Student: The target is the mRNA interferase MazF from Flavobacteriaceae: MKKGDIMLIPFPFTNLKGTKRRPAVILYKGESDVIVSFITSKIVRGNTQDLLVQPDVANGLKKPSLIKTHKIATLETELIIGKIGAINKDQIHELNLKLKRILGL

The starting nanobody, numbered sequentially along its chain, is: QVQLVESGGGLVQAGGSLRLSCAASGFTVSASIIAWFRRAPGKEREFVAAIYSVFGETYYTDSVKGRFTISRDHAKNTVSLQMNSLRPEDTAVYYCARWRPARGLGVESAYRYWGQGTRVTVSA

Computed backbone of the complex, before any changes:
């Protein structure tokens, strides 16, 4: 897995026997962990801090979605369920610009 | 190397309290899902509690809700189980384990890395 890959993580757990899966984009792949930014289908009009991504075959998303640039987490690699797709090169570039702005870089 | 070591078990009277600790090495508790299971004499291991550290979410089996509290200490890389209002039915060997992707938190086969267990005996 690499930067720009869209992965599924387990969350939320609806009961002890089942879990839902949430998409997240890889920002950085370490040796035993990853840094991700969470993805939501809850679209907020006028939001310029997050990256809007339309669903397509390459990214594996089902609905228009936001990559939440300030919702960043470190997860152990073995927690990742699987890959559903990736954002493209132009979207990675735009994501980088938004992350730089959020982080003051 | 991934390792989990439980401690804090012992003998306690009904109504009493114990605090179990699970020390982790070879991985970071704050990036993981850690659960406590227990095995009563003559029974299969059953889920007790879990903590999903990234989200700060905690989960409990019904019989321990309101009595047990799972928590983590990032600096010590440990997970703890505070057990209050103990009952004889809580007598078991308690194990901590690291979750791997599976259908849910309560499925024993979803846990690859297990500690050796710590014995808790609750006397009437």
């Amino acid at each position: 897995m690499k930067k720009g890959d869209i992965m599924l993580i387990p969350f939320p757990f609806t009961n002890l026997k089942g879990t839902k899966r949430r998409p997240a984009v890889i920002l950085y792949k370490g040796e035993s962990d990853v840094i991700v930014s969470f993805i939501t289908s809850k679209i907020v009009r006028g939001n310029t801090q997050d990256l809007l991504v339309q669903p397509d075959v390459a990214n594996g998303l089902k609905k228009p979605s936001l990559i939440k640039t300030h919702k960043i987490a470190t997860l152990e690699t073995e927690l990742i369920i699987g890959k559903i797709g990736a954002i493209n090169k132009d979207q990675i570039h735009e994501l980088n610009l938004k992350l730089k702005r959020i982080l003051g870089l | 190397q991934v390792q989990l070591v439980e401690s804090g078990g012992g003998l306690v009277q009904a109504g009493g309290s114990l605090r179990l600790s699970c020390a982790a090495s070879g991985f970071t508790v704050s990036a993981s899902i850690i659960a406590w299971f227990r095995r009563a004499p003559g029974k299969e291991r059953e889920f007790v509690a879990a903590i999903y550290s990234v989200f700060g979410e905690t989960y409990y089996t019904d019989s321990v809700k309101g009595r047990f509290t799972i928590s983590r200490d990032h600096a010590k890389n440990t997970v703890s189980l505070q057990m209050n209002s103990l009952r004889p039915e809580d007598t078991a060997v308690y194990y901590c384990a690291r979750w791997r992707p599976a259908r849910g938190l309560g499925v024993e086969s979803a846990y690859r890395y297990w500690g050796q267990g710590t014995r808790v005996t609750v006397s009437a």

Tutor: All structures and binding outcomes here are computed predictions, not measurements.

Student: What does the first step, R to K at position 103, do to the strength of the complex?

Tutor: Nothing notable is predicted, so the start remains the parent sequence, our best so far. In CDR3, R103 makes backbone hydrogen bonds with target G18 and T19, whereas lysine only brushes target K17. Those bonds appear dispensable.

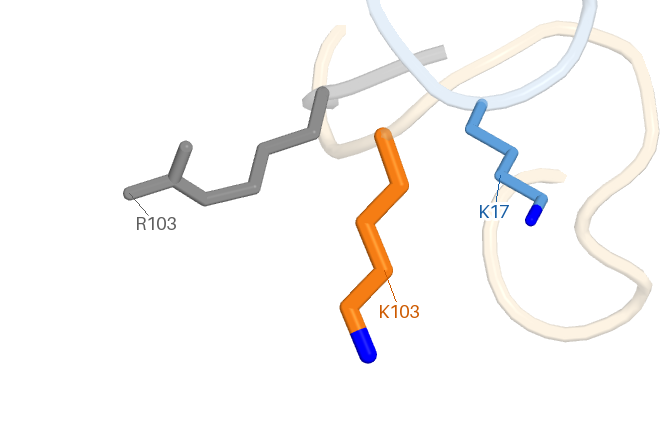
R to K at position 103 with target K17, showing the old side chain in gray, the new in orange and the target in blue. The close-ups each come from a single predicted structure, whose polar contacts are dashed; the description keeps to bonds found in a majority of the models.

Student: Is L to W at position 105 deleterious to binding?

Tutor: Yes, it is predicted to be deleterious. L105 in CDR3 rests against target F13 and forms a backbone hydrogen bond with target L16. With tryptophan, no reliable binding arrangement emerges, perhaps because its double ring is too bulky. Leucine stays.

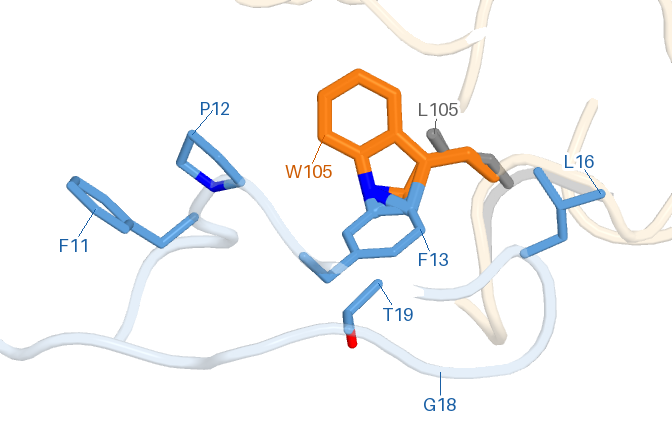
L to W at position 105, with target residues including F13 and L16.

Student: How does I to D at position 33 affect affinity?

Tutor: Predicted affinity decreases, so isoleucine stays. I33 in CDR1 lies against target F13 and L79, while the aspartate variant cannot be placed with confidence. Burying a charge between hydrophobic side chains is probably costly.

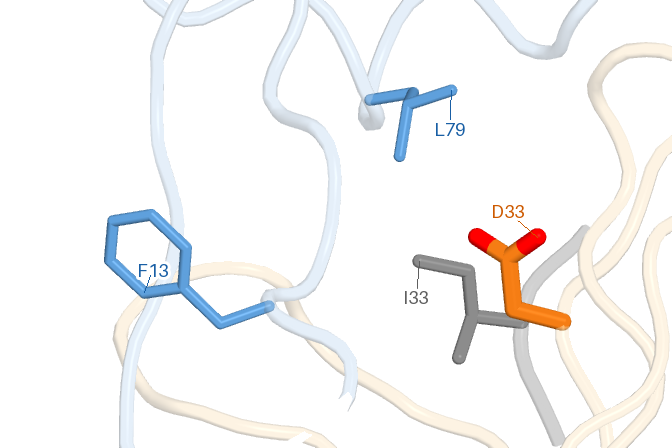
I to D at position 33, with target F13 and L79.

Student: What consequence does Y to F at position 59 have?

Tutor: Essentially none for modelled binding, and tyrosine is kept. This CDR2 ring shifts from target F13 to L16, while binder R98 and R103 lose some contact. The hydroxyl seems unnecessary.

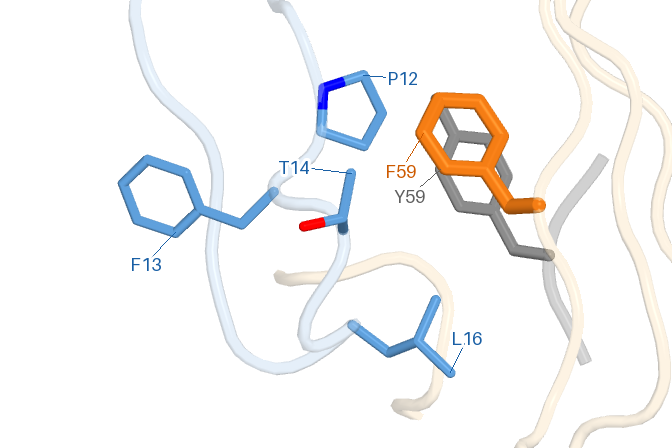
Y to F at position 59, with target P12, F13, T14 and L16.

Student: Should P to G at position 101 be avoided?

Tutor: Yes, predicted binding drops. P101 in CDR3 nestles against target E78, L79 and I81, and with glycine the complex becomes uncertain. Losing the ring probably removes packing surface and loosens the loop.

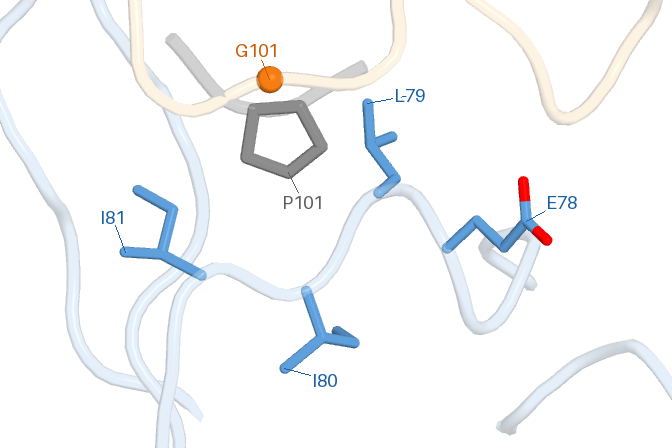
P to G at position 101, overlaid on the parent sequence's pose, with target E78, L79, I80 and I81.

Student: How would you describe the impact of S to R at position 32?

Tutor: Negative, the predictions suggest, so it is dropped. S32 in CDR1 hydrogen bonds to target E76. Arginine could in principle pair with that acid, yet it yields no dependable pose, possibly for lack of room.

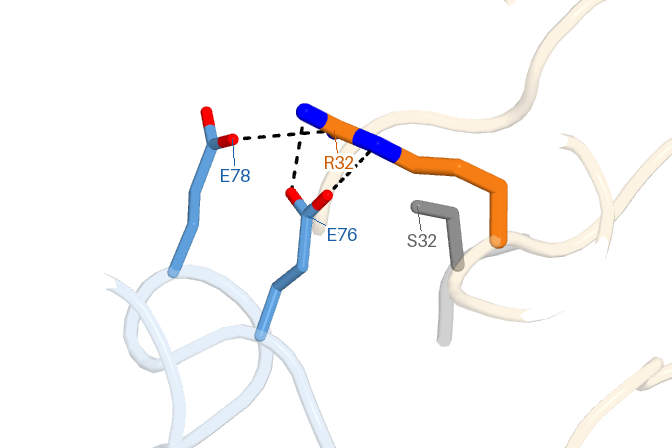
S to R at position 32, with target E76 and E78.

Student: What does W to V at position 99 do to the complex?

Tutor: It is predicted to weaken it and is set aside. W99 in CDR3 spans target P10, F13 and L79. Valine leaves the binder's placement unresolved, and is probably too short to cover this hydrophobic patch.

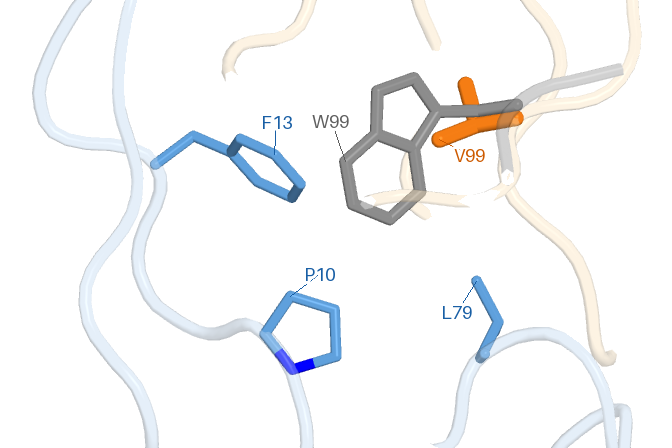
W to V at position 99, with target P10, F13 and L79.

Student: Is S to K at position 32 deleterious?

Tutor: Yes, computed binding suffers, and the parent sequence stands. Serine's hydrogen bond to target E76 gives way to an uncertain interface. As with arginine, a long side chain seems unwelcome despite its complementary charge.

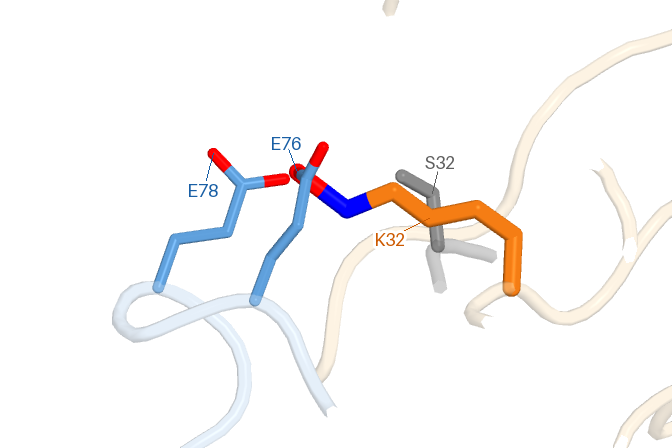
S to K at position 32, with target E76 and E78.

Student: Evaluate the effect of S to A at position 32 on affinity.

Tutor: Predicted affinity increases, and this becomes the parent sequence. Alanine gives up the hydrogen bond and only grazes target E76 and L79. Binder V54 gains contact with target F38, and binder R100 with target E78, while binder A31 and R98 stop packing against E76. A small nonpolar residue may let the loops settle better.

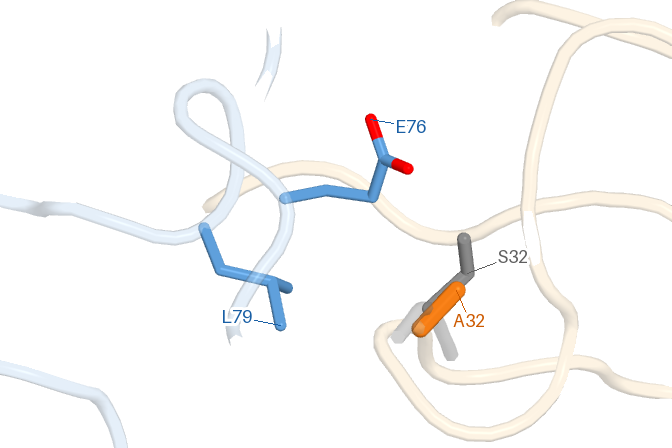
S to A at position 32, with target E76 and L79.

Student: What consequence does W to F at position 99 have?

Tutor: Modelled binding becomes stronger, and the replacement is carried forward. Phenylalanine keeps target P10 and F13 but releases L79, while binder P101 now reaches target P10. A single ring may fit more neatly than tryptophan while covering surface that valine cannot.

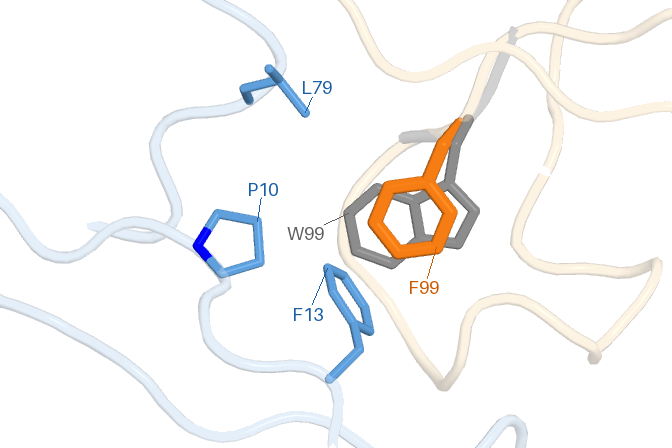
W to F at position 99, with target P10, F13 and L79.

Student: Should L to Y at position 105 be avoided?

Tutor: Not necessarily; it is predicted to be neutral here, and is not adopted. Tyrosine keeps the backbone bond to target L16 and trades packing against target F13 for a hydrogen bond to target F11's backbone. CDR2 gains contacts with target P12 as others with F11 and F13 disappear, so the changes may cancel.

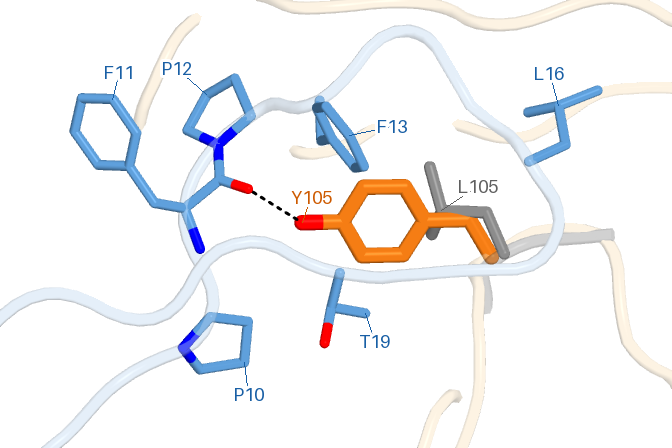
L to Y at position 105, with target residues including F11, F13 and L16.

Student: How would you describe the impact of V to Y at position 107?

Tutor: Positive, according to the predictions, so it joins the parent sequence. V107 in CDR3 hardly reaches target L16 and K17, whereas tyrosine lies against K17. Its broad ring plausibly suits the lysine's hydrocarbon stem.

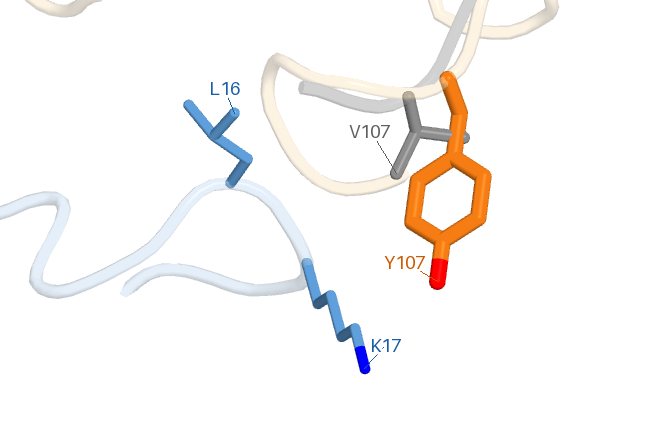
V to Y at position 107, with target L16 and K17.

Student: What does P to H at position 101 do to the strength of the complex?

Tutor: It weakens the modelled complex, so proline stays. Histidine gains a backbone hydrogen bond with target E78 and keeps target I81, but loses P10 and L79. Together with the glycine step, this suggests that proline's compact, rigid ring matters.

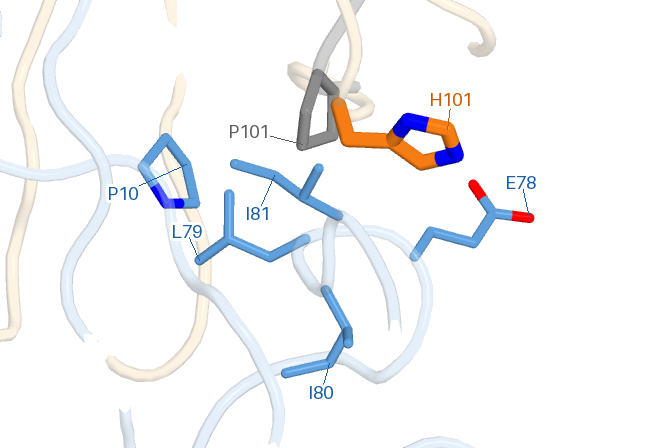
P to H at position 101, with target residues including P10, E78, L79 and I81.

Student: Is I to T at position 33 deleterious?

Tutor: Yes, the predicted loss is large, and isoleucine is retained. Threonine loses target F13 and L79 and merely skims E76. Contacts shift elsewhere too, with binder Y52 leaving target F13 and binder F55 leaving target I9. As with aspartate, a polar residue seems a poor substitute for this hydrophobic support.

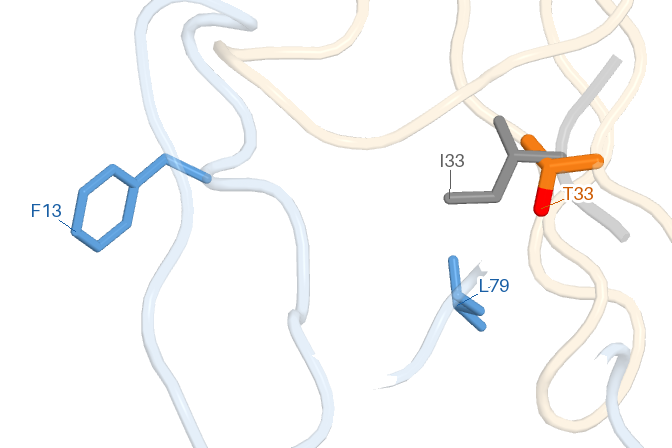
I to T at position 33, with target F13 and L79.

Student: Evaluate the effect of G to A at position 106.

Tutor: There is no discernible effect on predicted affinity, so glycine stays. This CDR3 position keeps its backbone hydrogen bond with target L16. The new methyl group also touches L16, while binder P101 loses target P10.

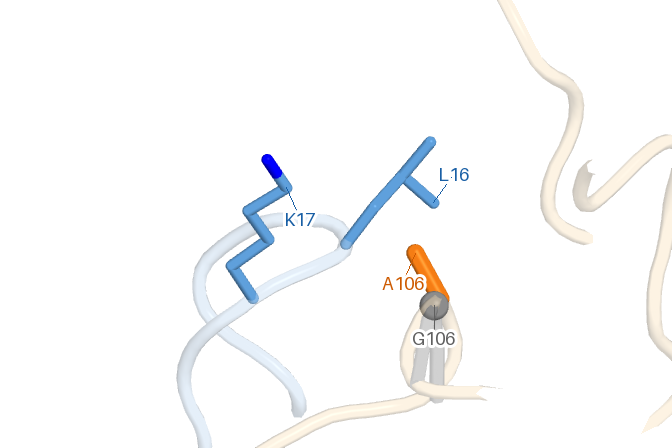
G to A at position 106, with target L16 and K17.

Student: What consequence does L to Y at position 105 have in the current parent sequence?

Tutor: Predicted binding becomes much weaker, so leucine remains. Its contacts with target F13 and L16 give way to a complex with no trustworthy pose. Only binder Y107 differs from the earlier step with this replacement, so the two tyrosines may be incompatible, though the contacts do not show why.

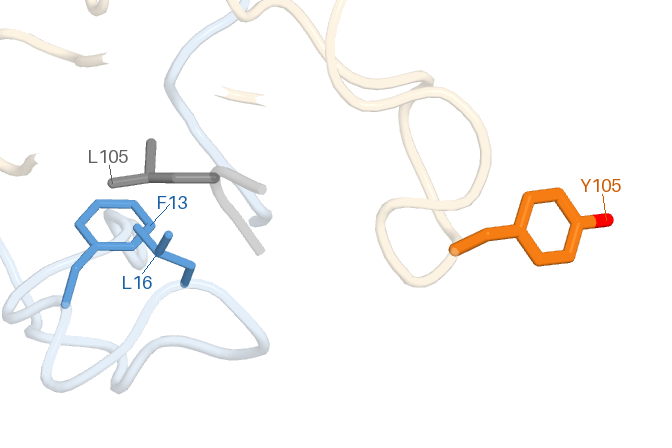
L to Y at position 105, overlaid on the parent sequence's pose, with target F13 and L16.

Student: Should G to L at position 106 be avoided?

Tutor: Not necessarily; it is computed to be neutral, leaving the parent sequence unchanged. Leucine preserves the backbone bond to target L16 and adds packing against L16 and K17. As with alanine, the backbone seems to matter more than the side chain.

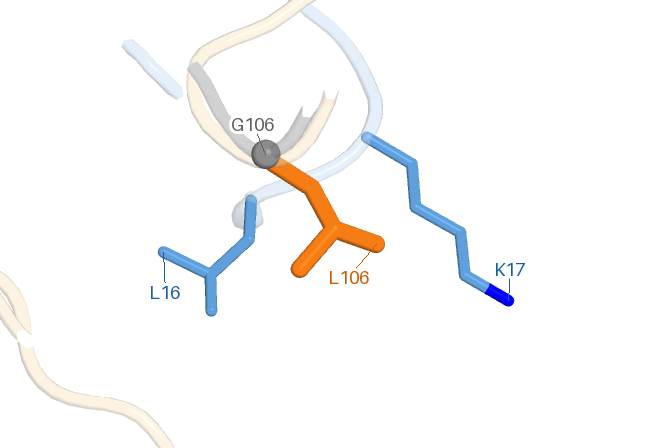
G to L at position 106, with target L16 and K17.

Student: How would you describe the impact of E to K at position 57?

Tutor: It is expected to be positive, and lysine is kept. In CDR2, glutamate only brushes target F11 and lysine only brushes target P12, while binder Y52 loses contact with F11. The charge reversal may matter, but these contacts do not explain the gain.

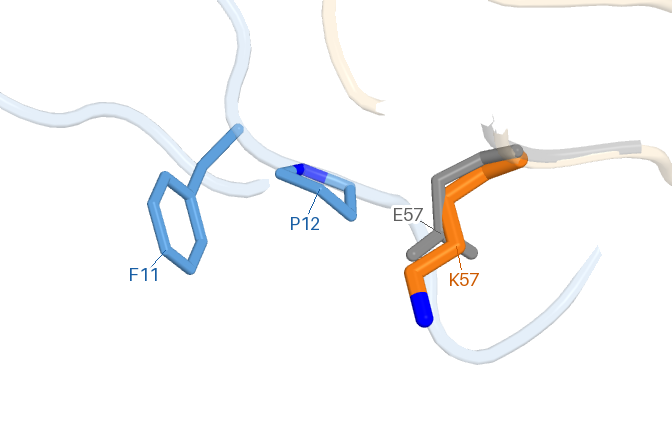
E to K at position 57, with target F11 and P12.

Student: Which design is best overall?

Tutor: The one combining A32, K57, F99 and Y107, predicted to bind far better than the start: QVQLVESGGGLVQAGGSLRLSCAASGFTVSAAIIAWFRRAPGKEREFVAAIYSVFGKTYYTDSVKGRFTISRDHAKNTVSLQMNSLRPEDTAVYYCARFRPARGLGYESAYRYWGQGTRVTVSA

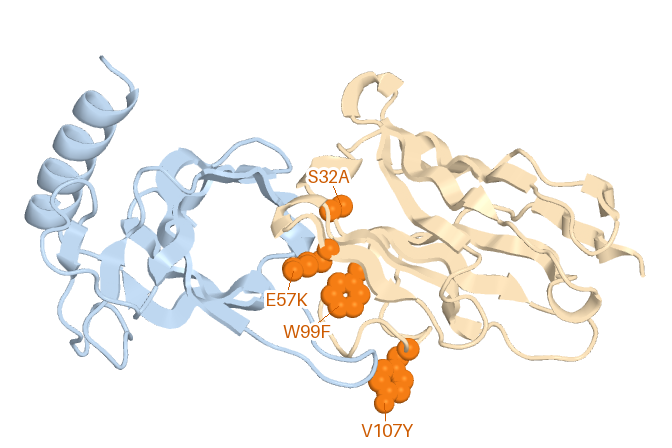
The whole final complex, with the target pale blue, the binder pale orange and side chains that differ from the start as orange spheres.

Student: What does this target want from a binder?

Tutor: The predictions favor well-fitted hydrophobic side chains against target P10, L79 and I81: isoleucine at binder position 33, phenylalanine at 99 and proline at 101. Binder Y52, V54 and F55 extend that cover over target I9 to P12, F38 and L75, while binder R98 and R112 form salt bridges with the acidic patch of target E76 and E78, though no step tests those five. Backbone hydrogen bonds join binder A31 to target E76, and binder L105 and G106 to target L16.

They also favor alanine at binder position 32, lysine at 57 and tyrosine at 107, and tolerate the replacements tried at 59, 103 and 106. They argue against long positive side chains at 32, polar ones at 33, a residue as small as valine at 99, losing proline at 101, and large aromatics at 105, including tyrosine once 107 is also tyrosine.